Mutations in a minibinder against holo-[acyl-carrier-protein] synthase

The starting design is an 87-residue minibinder that lays a helix and a strand against the beta strands of its target, holo-[acyl-carrier-protein] synthase from Bacteria candidate phyla. All structures and outcomes here are computed predictions, and no affinity has been measured.

Target sequence: MVRIGVDIVDIPRIRKAYEKYRDRFLKRVYSDAEIDYAFSRIDPFPSLAVRFAAKEAILKASGLRLPYHRIEILGRPPQVFINGRKGEGFSISLSHSSHDAVAVVIWVDTGN

Starting design: GEEEIILIDANGKKVKADLNDPEGIVIELAKKIQEKFKKQGFKVKIQIKPRIDKDGNVLITIFLELSKDGQKPRKMKFNLEFPLKKQ

Modelled complex:
């Protein structure tokens, strides 16, 4: 069985959420590893925004119900981890423009 | 109209794909992308290029162009790779 999730996130909205809530926003949505990666970049907000979009798309594709920070997107190319373990069957691709972040997720479920 | 989804096989032909093969996955992927971005007010142009490698992995390249009235089009590219059957 193949399931698909797609989401788009406005990068300035992520910037505004960070400016308003700072660590509370970051810790609610992202893992420490994701935060460290994003803030190693000159501009962290595209990285934060594509990962927010990816988590939305992952939840839509899988039907899982989890807090966002328990979903991690790490590595090159990006890989999905759920509760610290490799998310089996996920394939993701992330892209952004100057304003929008988009994630495309395919989840292949072979009956577990 | 501008809401058409163009699905192209490895030979450059438009396809109506079977959901049990890469073209079926491509059709469903295109529908999800179109629906999502149209609800956000975008005009959407999509080109999807699927292929199967010798090991049976599906490789999908997506070219996406999003536009709104009075704005410069946004172009994005996606690359996905997955096995059609989990081993």
């Amino acid at each position: 069985m193949v399931r698909i999730g797609v989401d788009i996130v406005d990068i300035p909205r992520i910037r505004k959420a960070y400016e308003k809530y700072r660590d509370r926003f970051l810790k609610r949505v992202y893992s420490d590893a994701e935060i460290d990666y994003a803030f190693s970049r000159i501009d962290p907000f595209p990285s934060l925004a594509v990962r927010f979009a990816a988590k939305e798309a992952i939840l839509k594709a899988s039907g899982l119900r989890l807090p966002y920070h328990r979903i991690e997107i790490l590595g090159r190319p990006p890989q999905v981890f759920i509760n610290g373990r490799k998310g089996e069957g996920f394939s993701i691709s992330l892209s952004h423009s100057s304003h929008d972040a988009v994630a495309v997720v395919i989840w292949v479920d072979t009956g577990n | 109209g501008e809401e058409e989804i163009i699905l192209i096989d490895a030979n450059g032909k438009k396809v109506k794909a079977d959901l049990n093969d890469p073209e079926g996955i491509v059709i469903e992927l295109a529908k999800k992308i179109q629906e999502k971005f149209k609800k956000q007010g975008f005009k959407v142009k999509i080109q999807i290029k699927p292929r199967i490698d010798k090991d049976g992995n599906v490789l999908i390249t997506i070219f996406l162009e999003l536009s709104k009235d009075g704005q410069k089009p946004r172009k994005m590219k996606f690359n996905l790779e997955f096995p059609l059957k989990k081993q």

The binder's first helix follows the target's N-terminal strand. Ile25 rests on target Val2, Glu28, Leu29 and Lys32 gather around Ile4, and Ile33 through Phe42 supply the contacts with Val6 and Ile8. The binder's third strand runs beside target Ser91 to Ser95, with backbone hydrogen bonds at Asn79 and Glu81. Its Met76, Phe78, Leu80 and Phe82 cover a nonpolar stripe made of target Val102, Val104, Ile106 and Val108. Each trial mutates the best design so far and is compared with it.

Trial 1 makes K32F in the helix, where Lys32 lies against target Ile4. The variant is predicted to bind worse. The ring reaches Gly5 and Val6 as well as Ile4, and binder Lys77 gains a backbone hydrogen bond to Ser95, but Gln40 loses target Ile8 and Phe82 loses Val108. The bulkier side chain may improve its own surroundings at the expense of the fit farther away.

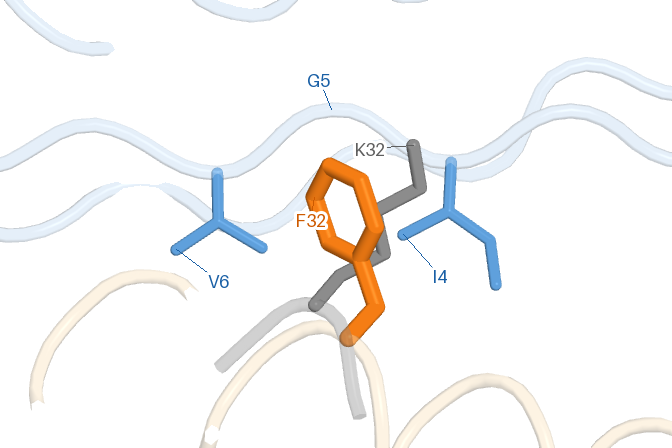
K32F beside target Ile4, Gly5 and Val6, with the old side chain in gray, the new one in orange and target residues in blue. Throughout, dashed lines are the polar contacts of just the one model drawn; the text follows the consensus of the predictions, so the two can differ.

Trial 2 combines E28S and F78Y. Glu28 touches target Ile4 from the helix, while Phe78, in the third strand, contacts Ser93, Leu94, Ser95, Val102 and Val104. Predicted binding is far weaker, and the binder can no longer be placed reliably. Serine may be too short to cover Ile4, and tyrosine brings a hydroxyl toward the valines, but this pair alone cannot divide the blame.

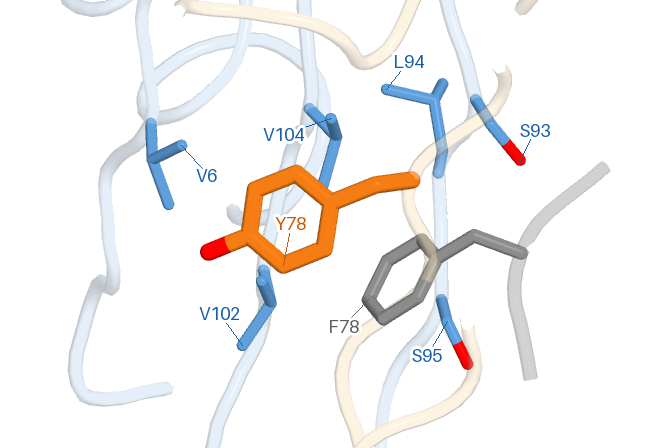
F78Y, with the variant laid onto the earlier pose, near target Val6, Ser93 to Ser95, Val102 and Val104.

Trial 3 is K77Q, at a third-strand lysine that only grazes target Ser95. The design is predicted to bind about as well as before. Glutamine grazes the same serine. Neighbouring side chains in a strand point in opposite directions, so this one probably faces away from the surface that Met76 and Phe78 cover.

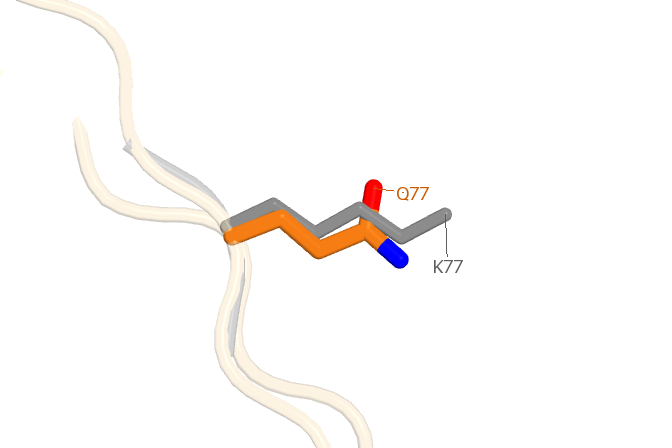
K77Q, with no target residue close enough to be drawn.

Trial 4 pairs I60Y with K86F. Ile60, in the second strand, has a marginal contact with target Ile106, and Lys86, in a loop, forms a salt bridge with target Glu88. This variant is predicted to bind more weakly. Tyr60 finds no consistent partner, and Phe86 just brushes Val2. The binder shifts, bringing Leu29 and Ile33 onto target Val104 while Phe37 leaves Val6 and Phe42 leaves Ile8. Either the lost salt bridge or the added bulk could be responsible.

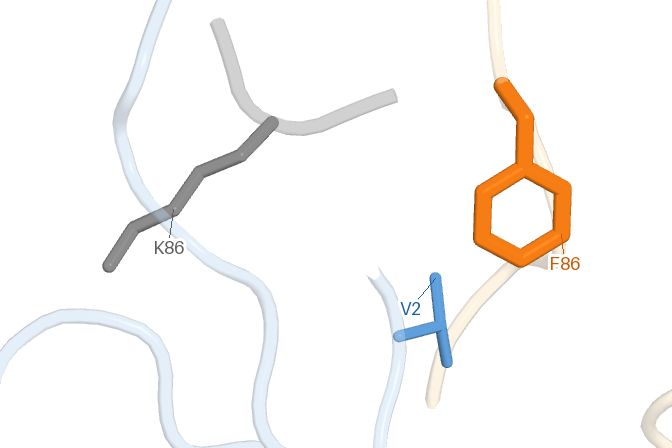
K86F near target Val2, with the old binder laid onto the new pose.

In trial 5, F37Y adds a hydroxyl to the helix phenylalanine that sits among target Val6, Ile8 and Val102. The prediction is for worse binding. The binder adopts a different pose, in which Tyr37 hydrogen bonds to Asp100 and gives up those nonpolar contacts. The patch seems to suit a plain hydrophobic ring, with one polar bond a poor substitute.

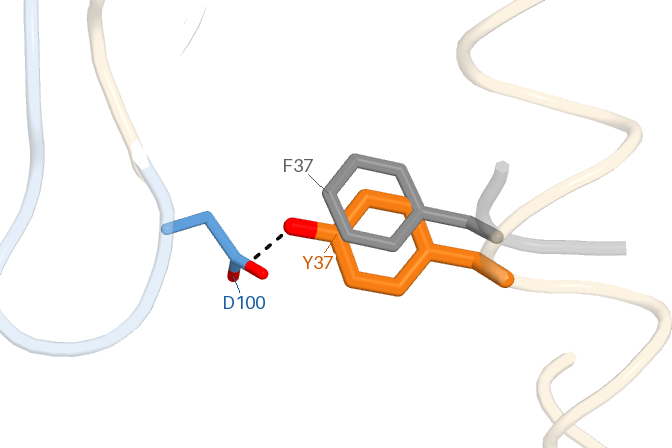
F37Y and target Asp100, with the old binder laid onto the new pose.

Trial 6 tests K36Y. Lys36 lies along target Val6 and Asp7 and forms a salt bridge with Asp7, but also sits close to the positive charge of target Lys60. Predicted binding is essentially unchanged. Tyrosine touches Val6, Asp7 and Ile8, hydrogen bonding to Asp7 and to the Ile8 backbone, while binder Gln40 loses Ile8. The new bonds and the relief from repulsion may roughly offset what is lost.

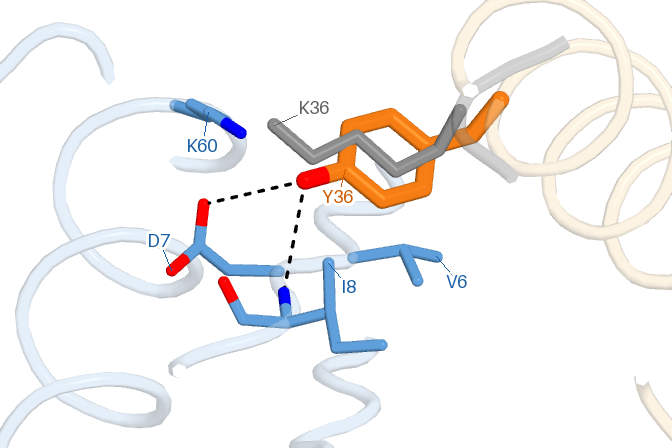
K36Y among target Val6, Asp7, Ile8 and Lys60.

Trial 7 makes F78Y and F82Y in the third strand. Phe78 covers the target from Ser93 to Ser95 and across to Val102 and Val104, and Phe82 meets Ser91, Ile106 and Val108. The pair is predicted to bind far worse, with no dependable placement on the target. Both mutations put hydroxyls over largely nonpolar surface, and F78Y, shared with trial 2, is the natural suspect.

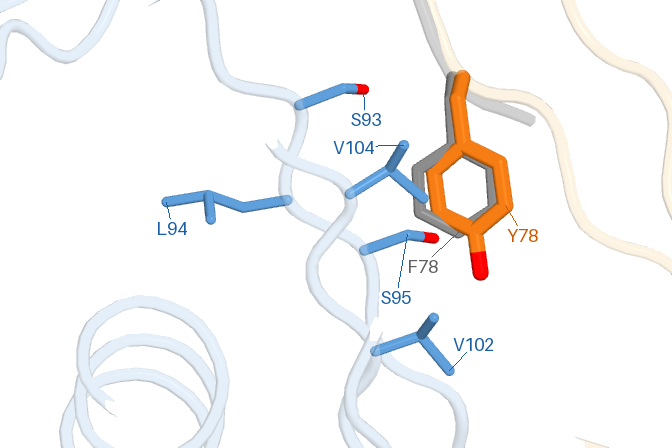
F78Y with target Ser93, Leu94, Ser95, Val102 and Val104.

Trial 8 brings together F37N and L66K. Phe37 is the helix ring against target Val6, Ile8 and Val102, and Leu66, in the second strand, only skims Ile8. The result is predicted to bind more weakly. Asn37 hardly reaches Ile8 and Asp100, while Lys66 forms a salt bridge with Asp100. The pose shifts, moving binder Leu29 and Lys32 from Ile4 to Val6. As in trial 5, losing the phenylalanine's nonpolar contacts is a plausible cause, though the lysine's own effect is unknown.

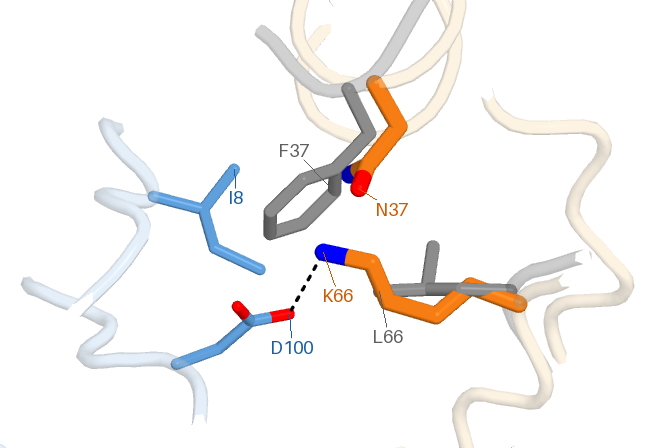
F37N and L66K near target Ile8 and Asp100, with the old binder laid onto the new pose.

Trial 9 makes F78Y alone, at the ring that spans target Ser93 to Ser95, Val102 and Val104. It is predicted to bind far more weakly, and again its position on the target is uncertain. This mutation is therefore enough to account for trials 2 and 7, leaving E28S and F82Y unjudged. The site probably offers neither room nor a hydrogen-bond partner for a buried hydroxyl.

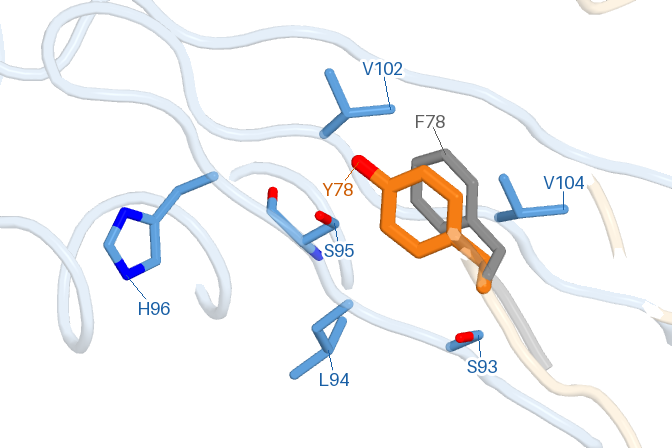
F78Y, with the variant laid onto the earlier pose, beside target Ser93 to His96, Val102 and Val104.

Trial 10 is E81Q, at a third-strand residue with a backbone hydrogen bond to target Ser91. The mutation makes no real difference to predicted binding. Gln81 keeps the bond, and since that bond uses the main chain, the side chain's charge appears to matter little.

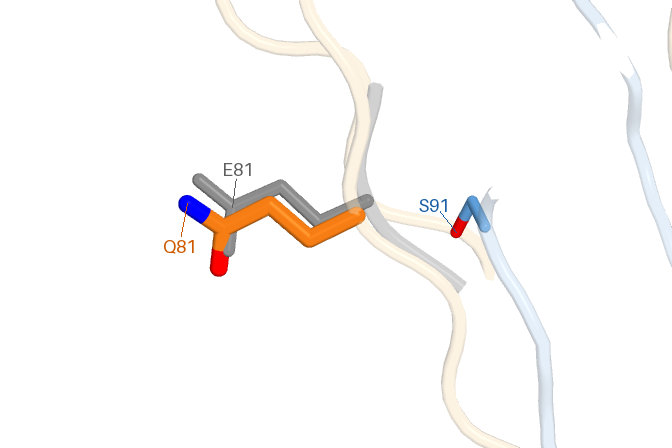
E81Q next to target Ser91.

Trial 11 combines L80M and K86L. Leu80 sits in the third strand against target Ser91, Ile92, Ser93 and Ile106, and Lys86 pairs with target Glu88. The variant is predicted to bind worse. Methionine keeps the leucine's contacts and extends to Val104 and Val105, but Leu86 has no lasting contact and binder Phe82 comes off Val108. Trial 4 also removed this salt bridge, which suggests that it helps, although neither trial isolates it.

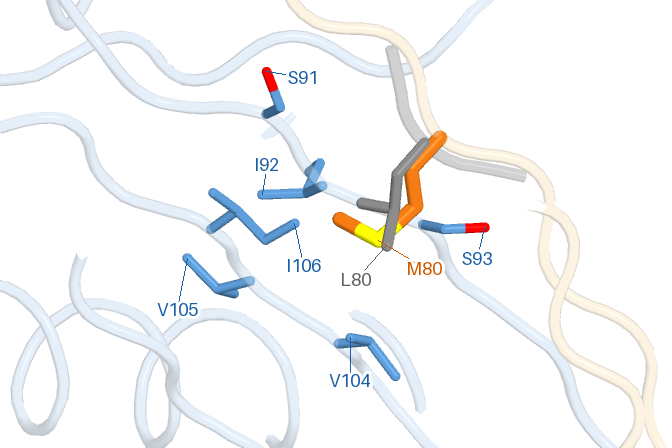
L80M with target Ser91 to Ser93 and Val104 to Ile106.

Trial 12 makes I25M, at the helix residue resting on target Val2. Weaker binding is predicted. Methionine still touches Val2 and also reaches Ile106, so the contacts do not explain the decline. A flexible chain may simply fit less snugly than branched isoleucine.

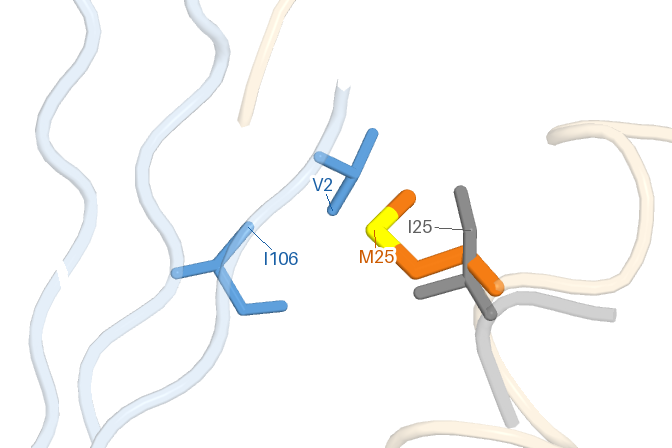
I25M with target Val2 and Ile106.

Trial 13 is K36E, which reverses the charge of the helix residue that pairs with target Asp7 and lies near target Lys60. The design is predicted to bind more tightly. Glu36 still touches Val6 and Asp7, and now forms a salt bridge with Lys60 while sitting near the like charge of Asp7. Binder Leu80 gains Val104, and Phe37 loses Val6. Lys60 appears to be the more valuable of the two charged partners. K36E is carried forward into the best design so far.

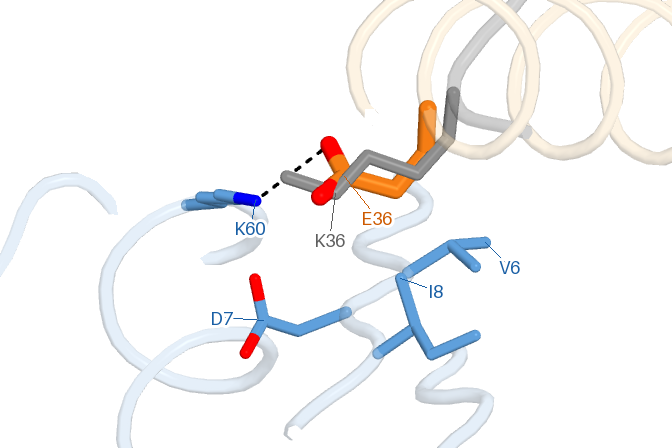
K36E among target Val6, Asp7, Ile8 and Lys60.

Trial 14 pairs E36N with M76T. Glu36 holds the salt bridge to target Lys60, and Met76 stretches from the third strand over Ser95, His96, Ser97, Asp100 and Val102. This design is predicted to bind much worse. Asn36 only brushes Ile8, and Thr76 only brushes Ser97. The binder slides, so that Glu81 makes a backbone bond to Ser93, while Ile33 loses Val6 and Gln40 loses Ile8. Shortening both side chains likely removes two anchors, in unknown proportion.

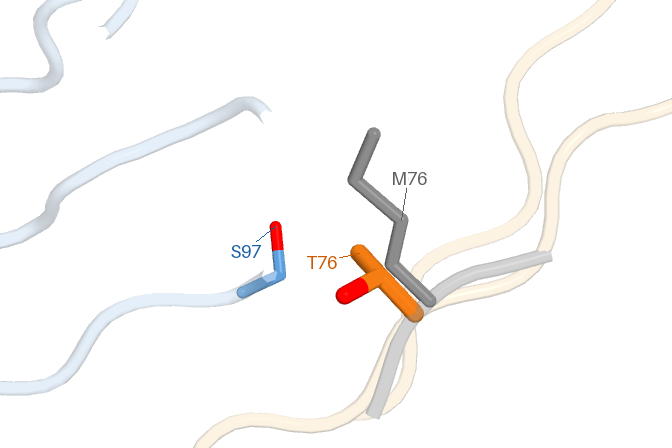
M76T near target Ser97, with the old binder laid onto the new pose.

Trial 15 makes Q40L, where the glutamine at the far end of the helix leans on target Ile8. Binding is predicted to be much weaker. Leucine still touches Ile8, and binder Glu36 loses its close contact with Asp7, changes too small to explain so large a drop. A polar side chain may suit this edge of the interface better.

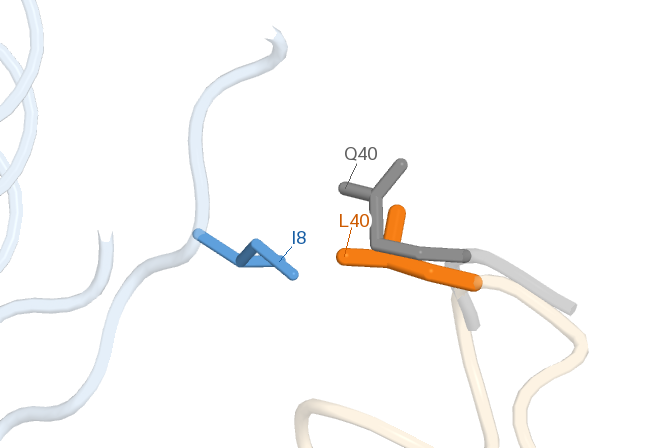
Q40L beside target Ile8.

Trial 16 tests F78L, replacing the ring over target Ser93 to Ser95, Val102 and Val104. The variant is predicted to bind about equally well and is not kept. Leucine preserves all of these contacts, while binder Lys77 gains a backbone bond to Ser95 and Phe82 loses Val108. Set beside F78Y, this suggests that the site needs a nonpolar side chain but not necessarily an aromatic one.

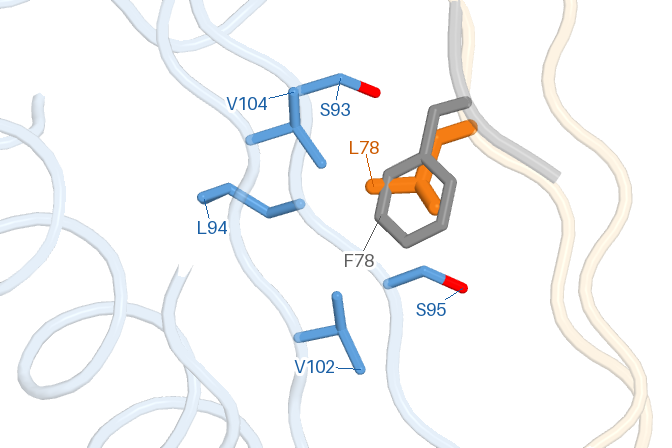
F78L with target Ser93, Leu94, Ser95, Val102 and Val104.

Trial 17 combines L66Y and E81V. Leu66 only skims target Ile8 from the second strand, and Glu81 bonds to Ser91 through its backbone. The pair is predicted to bind better. Tyr66 lies against target Asp100 and hydrogen bonds to it, Val81 keeps the backbone bond, and binder Arg74 loses its contact with Ser97. The tyrosine may add a polar contact without displacing a major nonpolar one, and valine generally favors strands. Neither is tested alone, so the gain belongs to the pair, and both are kept.

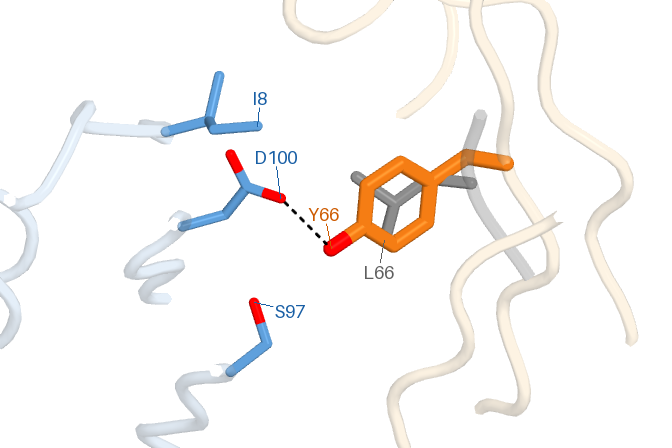
L66Y with target Ile8, Ser97 and Asp100.

The best design overall carries K36E, L66Y and E81V. It is predicted to bind far better than the starting design, and its interface is modelled with confidence.

Final design: GEEEIILIDANGKKVKADLNDPEGIVIELAKKIQEEFKKQGFKVKIQIKPRIDKDGNVLITIFLEYSKDGQKPRKMKFNLVFPLKKQ

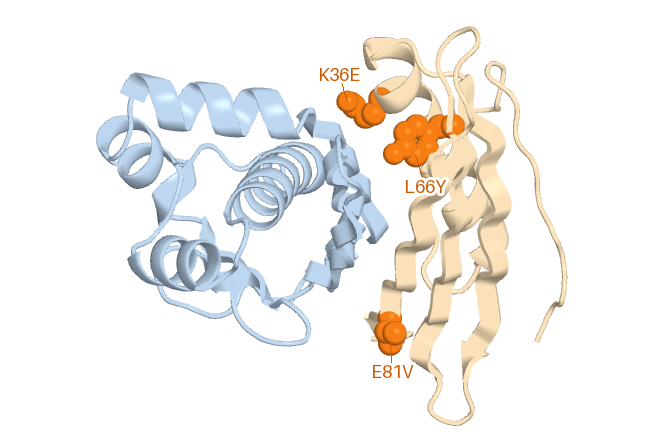
The final complex, with the target in pale blue, the binder in pale orange and the side chains that differ from the start as orange spheres.

Against this target, the predictions favor a well-fitted nonpolar core with polar contacts at its rim. On the binder's helix, Ile25, Leu29, Ile33 and Phe37 cover target Val2, Ile4, Val6, Ile8 and Val102. On its third strand, Met76, Phe78, Leu80 and Phe82 cover the stripe from Val102 to Val108, with leucine an acceptable alternative at 78. Binder positions 79 and 81 bond to target Ser93 and Ser91 through the backbone, and the side chains at 77 and 81 seem tolerant. At the rim, the favored design has glutamate at 36 facing target Lys60, glutamine at 40, and Tyr66 and Arg74 meeting Asp100.

The predictions argue most strongly against tyrosine at 78 and leucine at 40, and against shortening 36 and 76 together. They also disfavor polar groups at 37, phenylalanine at 32, methionine at 25 and, less certainly, a nonpolar replacement for Lys86. A side chain that touches more of this target does not necessarily improve predicted binding, especially if established contacts are lost elsewhere.